# Reading the interface between a minibinder and an antitoxin domain

The surface this binder covers is mostly helical, with hydrophobic and aromatic side chains set among acidic ones, and arginines on adjoining loops. It belongs to an Antitoxin Xre/MbcA/ParS-like toxin-binding domain-containing protein from Actinomycetes.

Target sequence: MPTTHAASAAPTPTPREPSGDSPVYRHVVADTRRALTLAEIGEIVGAGERAIQKWAAGTARPEGAKRDRLLELQYVIEELSDVYKPEGVDIWLHSRQRALDGRRPLDVLKDGEFQTVLQLVQRLAGGPKVR

Starting minibinder, 88 residues: MSEEERRRILELRIQMELIGKLLAIFKLPTALEKYKKAQELAAEIKRTFKTGIVSPEFLGDLMDAVQKLLKLIAAKVAKDYAKAVFGQ

Predicted complex (target, then binder):
Amino acid sequence: MPTTHAASAAPTPTPREPSGDSPVYRHVVADTRRALTLAEIGEIVGAGERAIQKWAAGTARPEGAKRDRLLELQYVIEELSDVYKPEGVDIWLHSRQRALDGRRPLDVLKDGEFQTVLQLVQRLAGGPKVR
Amino acid sequence: MSEEERRRILELRIQMELIGKLLAIFKLPTALEKYKKAQELAAEIKRTFKTGIVSPEFLGDLMDAVQKLLKLIAAKVAKDYAKAVFGQ
């Protein structure tokens, strides 16, 4: 009797302390660091610098909202990288934007308004190609 | 080399290949290509789980990331579809 219920193949998330190894998120952090410092990443995702350093080393993993924010941040950075080089990405995230009512994208992300920033970035990337 | 060592080397190789595929999805030029490849990666993760070679914890972490990425991409795909159908 072959049973191929894919639902049983999906890992059941166990609530975990943020101390486990994670080669997945170590590499995500490494990519994000091309544009931002660990301190900046921590501010955006709501993690202390010590936690970010452990994620970068692979000796701890982000979980819950922090994990989601890290992936959202990576997505924003990669979309923005279609427009700017890493130095320009960093500058843009720290620069007040008229489209954000004079707020810095970094601060808008820190406040949890990910979609607001993403929509702006996609408008920049999806407009007339400058490449 | 022991059998345990051989299996660990194979597991690490597969893990690095899968991580590379995840990171490459972020860099694809369109939301549709990102979505297609993320779906393919999700299917590959499920097949890899069945082999028993790679840690379920690693595959769970990776699947969670792929599922979050699919949600982000789907929002863009839906926006692009509405733009194409209803105009700007």

Binder helices 1 and 3 supply most of the interface, covering a patch around target V24 and the helix bearing target Y75. Every swap is in the binder, and target residues are marked as such. All structures and binding outcomes here are computed, not measured.

## The rim of helix 1 and the patch around target V24

Q: If we swap in L22Y, does the binder hold the target any differently?

A: Yes, its predicted hold is far weaker than the starting design's. L22, on helix 1, only grazes target V24, yet with tyrosine there the binder cannot be placed reliably. So faint a contact does not explain so large a loss.

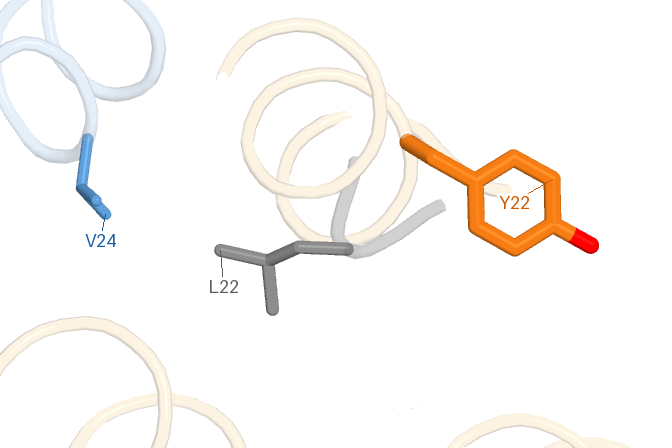
L22Y laid onto the earlier pose near target V24, with the old side chain gray, the new one orange and target residues blue. Only one of the repeated predictions is pictured each time, with dashes for its possible hydrogen bonds; the text goes by what most predictions agree on, which may be fewer bonds.

Q: Is this binder improved by D61L?

A: It appears not; predicted binding worsens. D61, on helix 3, hydrogen-bonds to target S22, rests against target Y25 and forms a salt bridge with target R61. Leucine only leans on that arginine, the binder shifts, and A65 leaves target L71. The site probably needs aspartate's polar, charged tip.

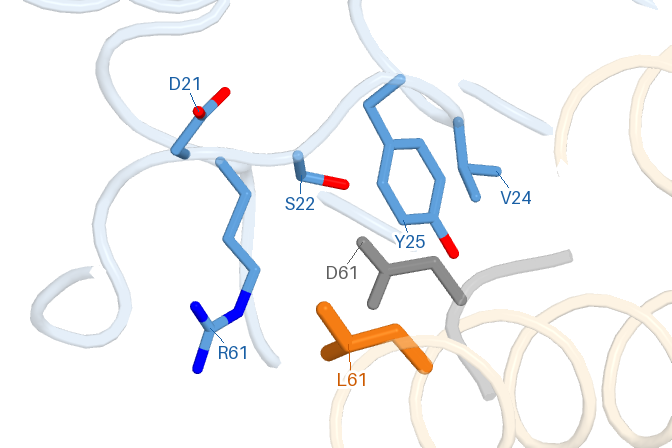
D61L among target S22, Y25 and R61.

Q: Should the combination Q15R, L23A, D61N and D64S be avoided?

A: Yes, predicted binding drops steeply, and no dependable complex emerges. In the starting design, Q15 brushes target P23, L23 touches target V28, and D61 and D64 pair with target R61 and R67. Neutralizing those acids is a plausible cause, though no swap is isolated.

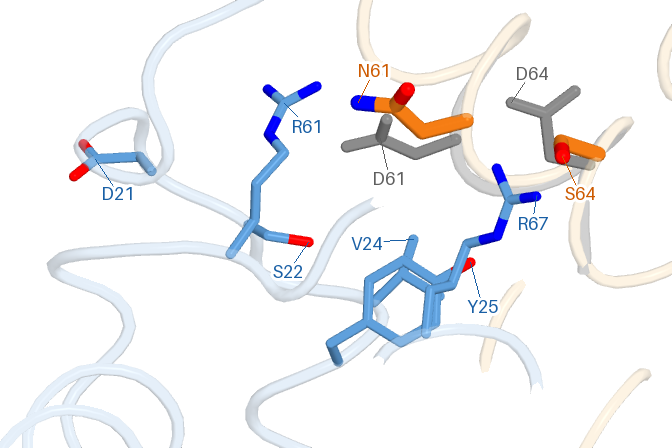
D61N and D64S laid onto the earlier pose, near target S22, R61 and R67.

Q: Claim: the variant with I19W, K34T, F58V and D64E beats the best design so far. Agree or disagree?

A: Disagree; it is predicted to bind far worse, and its placement is uncertain. I19 and F58 normally cover target P23 and V24, while K34, on helix 2, pairs with target E79. Tryptophan may crowd the patch, valine may underfill it, and threonine cannot make a salt bridge.

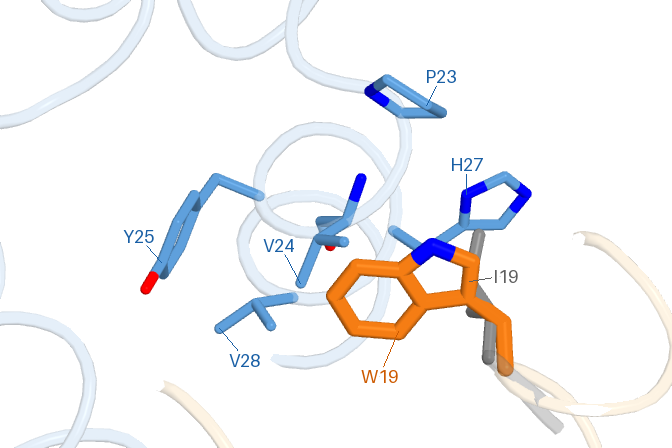
I19W laid onto the earlier pose, beside target P23, V24 and H27.

## The target's Y75 helix and the neighboring patch

Q: Does swapping in F26E change the binder's hold?

A: Yes, the modelled hold weakens greatly, leaving no clear binding arrangement. The F26 ring, on helix 1, lies against target Q74, Y75 and E78. Glutamate gives up that broad surface and probably repels target E78.

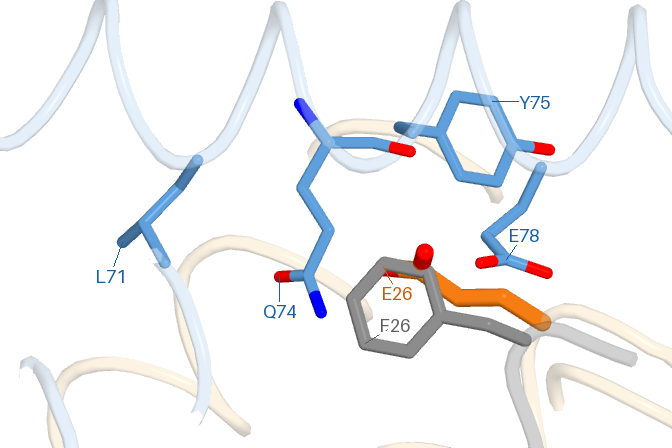
F26E beside target Q74, Y75 and E78.

Q: Is the binder improved by I19V, F49V, E57P and L62F together?

A: It appears not; computed binding is far worse, with no trustworthy placement. Beforehand, I19 and L62 meet target V24, E57 pairs with target R16 and R61, and F49 has no lasting target contact. Reshaping the hydrophobic contact or losing the charge could each contribute.

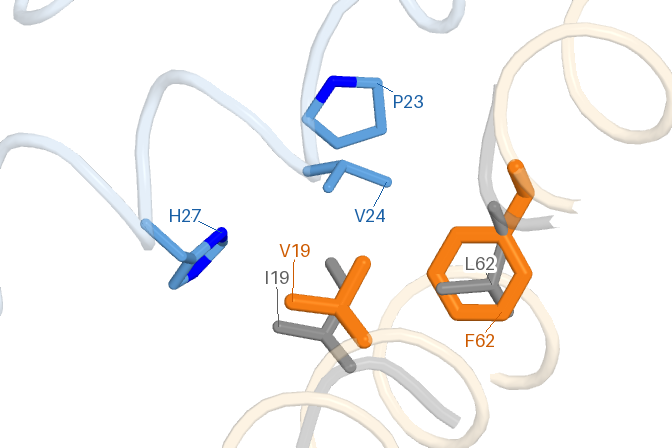
I19V and L62F around target P23, V24 and H27.

Q: Should I73L be avoided?

A: No, it greatly boosts predicted binding. Both side chains reach from helix 3 to target Y75, but leucine branches farther from the backbone and generally suits helices better, which may help. The contacts alone do not explain the gain: I19 loses target V24, F26 loses target Y75, and K27 loses its salt bridge to target D31. This becomes the best design so far, and I73L carries forward.

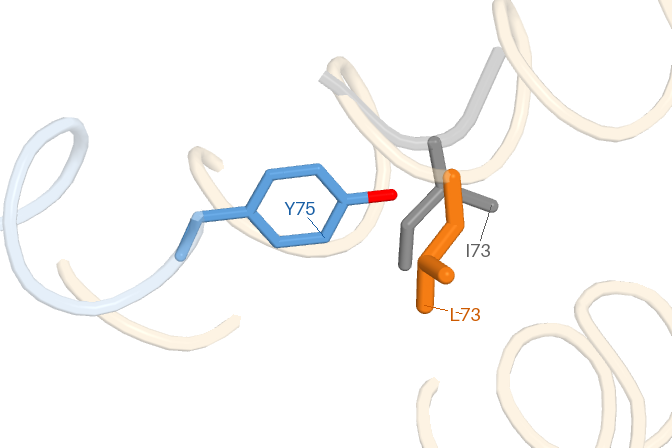
I73L beside target Y75.

Q: Claim: adding L23E, F58M, D61V and A65W makes a better binder. Agree or disagree?

A: Disagree; predicted binding falls far below that of the I73L design, and the complex is unresolved. The variant removes the F58 ring from target P23 and V24, along with D61's polar bonds. L23 and A65 touch the target only lightly, but glutamate near target D31 may be repelled, and tryptophan near target L71 may lack room.

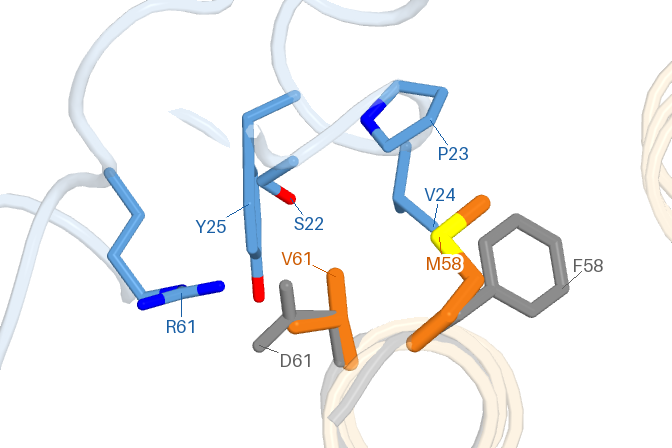
D61V and F58M laid onto the earlier pose, near target P23, V24 and R61.

Q: With I19L, L62I, A65K and L72N swapped in, does the binder hold on differently?

A: Yes, it is expected to hold far less well, and it finds no convincing position. Before the swaps, I19 meets target P23 and H27, L62 meets target V24, and L72 lies against target Y75 and F114. Putting polar asparagine and charged lysine in largely hydrophobic surroundings may be costly, though the effects cannot be separated.

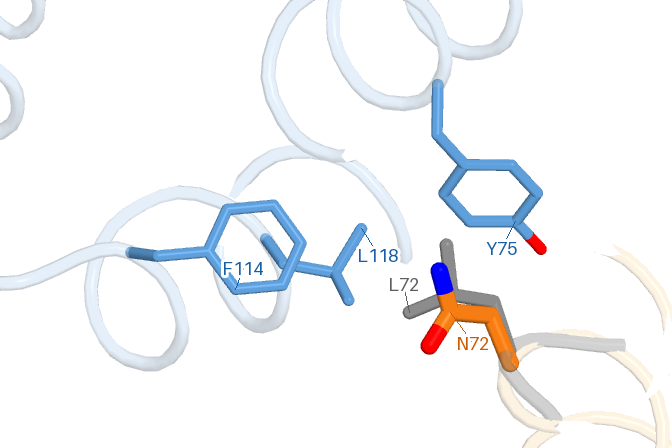
L72N laid onto the earlier pose, near target Y75, F114 and L118.

Q: Do F26H, E57R, F58Y and L62Y improve the binder?

A: Apparently not; modelled binding worsens sharply, and the new contacts are uncertain. F26, against target Q74 and E78, becomes more polar, as do F58 and L62 at target V24. Burying hydroxyl groups may carry a penalty, as may bringing arginine near target R61.

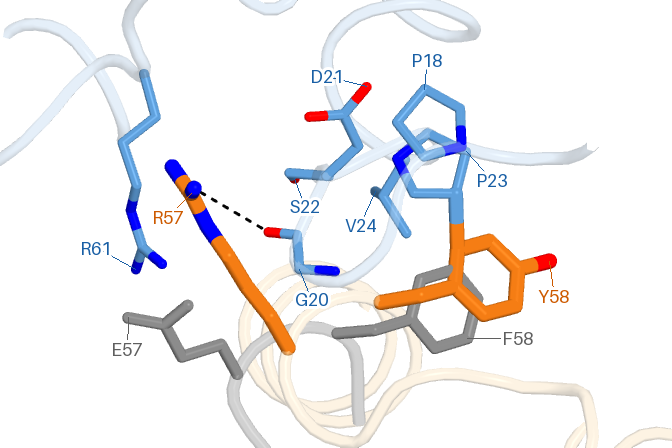
F58Y and E57R near target P23, V24 and R61.

## Helix 1 and the later turns of helix 3

Q: Should F26K be avoided?

A: Yes, predicted binding drops. Lysine gains a salt bridge with target E78 but gives up the ring's contact with target Q74. Elsewhere, K34 parts from target E79 and L73 from target Y75. A complementary charge seems unable to replace aromatic packing here.

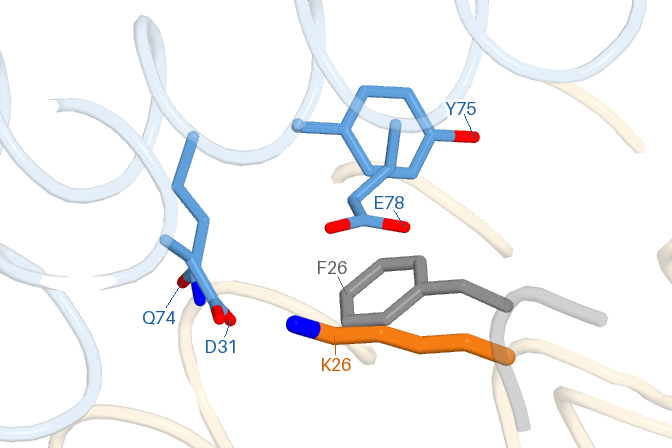
F26K beside target Q74, Y75 and E78.

Q: Claim: the L12K variant binds better than the best design so far. Agree or disagree?

A: Disagree; the prediction is about equal. Neither leucine nor lysine at this helix 1 position keeps in touch with the target, which probably explains the tolerance. The swap is not adopted from this variant.

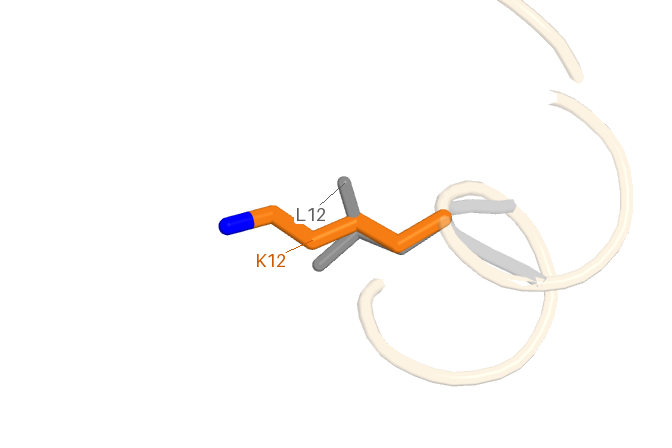
L12K with the old binder laid onto the new pose and no target residue close enough to draw.

Q: If we swap in R7E, F26L, L41F and K76Q, does the hold change?

A: Yes, the computed hold is far weaker. Positions 7 and 41 have no steady target partners before or after. L26 loses the ring's contacts with target Q74 and E78, and Q76 loses target Q122. The binder also shifts, with D61 no longer packing against target R61, nor L72 against target F114. The shorter side chains at 26 and 76 are the likelier causes.

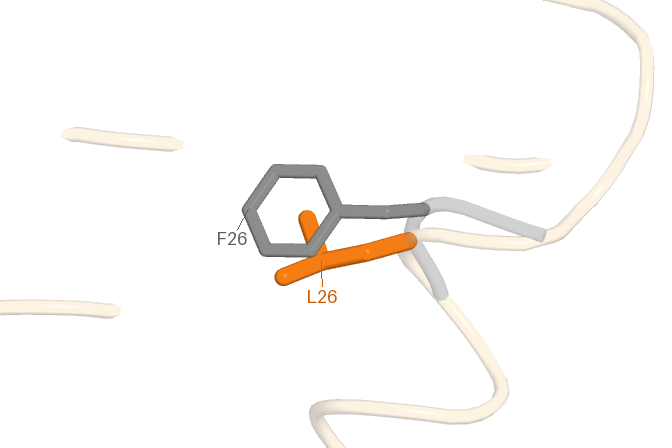
F26L with the old binder laid onto the new pose and no target residue in drawing range.

Q: Is this binder improved by L72F?

A: It appears not; predicted binding is far worse. Phenylalanine keeps leucine's contacts with target Y75 and F114 and adds target E72, so the contacts do not explain the loss. The rigid ring may fit less comfortably despite touching more.

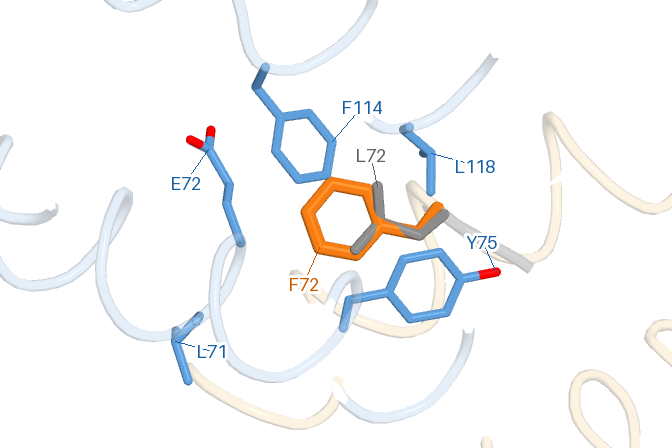
L72F among target E72, Y75 and F114.

Q: Should the set Q15H, E57D, L72F and L73F be avoided?

A: Yes, modelled binding drops a long way. Positions 15 and 57 remain marginal, F73 still meets target Y75, and F72 trades target F114 for target L71 and E72. As the binder shifts, helix 1 gains contacts with target V24, V28 and Y75, while L69 loses target Y75. L72F, unfavorable alone, probably contributes.

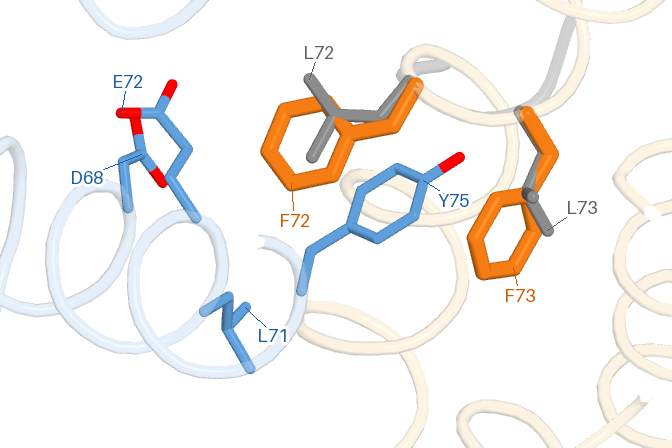
L72F and L73F near target L71, E72 and Y75, with the old binder laid onto the new pose.

## Helix 3 and the margins of the interface

Q: Claim: E57I, D61Y, A65V and K76I together give a better binder. Agree or disagree?

A: Disagree; binding is predicted to be far worse. The binder sits differently, and none of the new side chains holds a target contact. D61's bonds to target S22 and R61 disappear, as does K76's contact with target Q122. Losing the aspartate plausibly matters, as it does in D61L.

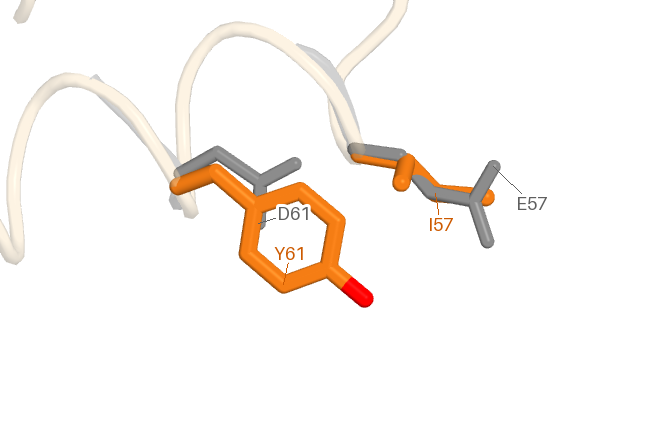
D61Y and E57I with the old binder laid onto the new pose and no target residue near enough to show.

Q: Does the binder hold on any differently with F49A?

A: Not really; the predicted hold is much as before. This helix 2 position has no steady target contact with either side chain, so its ring seems dispensable for binding. The best design so far keeps F49.

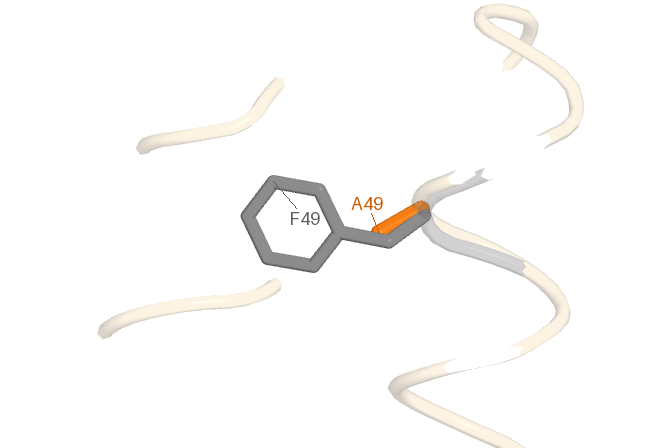
F49A, with no target residue close enough to draw.

Q: Is the binder improved by L12K, L22Y, E57S and L62I together?

A: It appears so; predicted binding improves, and all four swaps are kept. Y22 hydrogen-bonds to and rests against target Q74, where leucine has no steady partner. S57 touches target E17 and hydrogen-bonds to target R61, which glutamate only grazes in the I73L design. I62 stays on target V24, I19 regains it, and K12 remains off the interface.

The new hydrogen bonds may help, but no single swap earns the credit. L12K alone is neutral, and L22Y alone is strongly unfavorable in the starting design, so tyrosine's value seems to depend on the accompanying swaps.

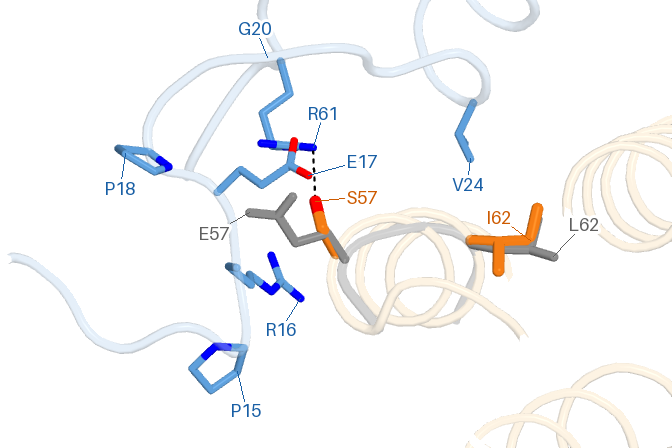
E57S and L62I near target E17, V24 and R61.

## The interface as a whole

The best design overall carries L12K, L22Y, E57S, L62I and I73L, and is predicted to bind far better than the start.

Final sequence: MSEEERRRILEKRIQMELIGKYLAIFKLPTALEKYKKAQELAAEIKRTFKTGIVSPSFLGDIMDAVQKLLKLLAAKVAKDYAKAVFGQ

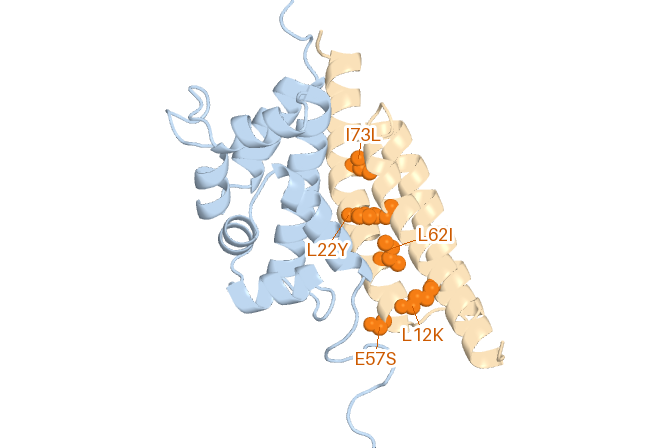
The final complex, with the target pale blue, the binder pale orange and side chains that differ from the start as orange spheres.

The predictions favor hydrophobic cover for target P23, V24 and H27, supplied by binder M16, I19, F58 and I62. Along the target's Y75 helix, they favor phenylalanine at binder position 26 and leucines at 72 and 73, accompanied by L69 and a small A65.

Among polar residues, D61 has the clearest support, bonding to target S22, Y25 and R61. The favored design also matches charges, pairing D64 with target R67, K68 with target E72, and K34 with target E79 and D82, while K76 rests on target Q122. None of those four is swapped alone, and the hydrogen-bonding Y22 and S57 are favored only in combination.

The predictions argue against either charge at position 26, leucine in place of D61, and phenylalanine at 72. Less directly, they discourage putting bulky or polar side chains into the hydrophobic contact around target V24.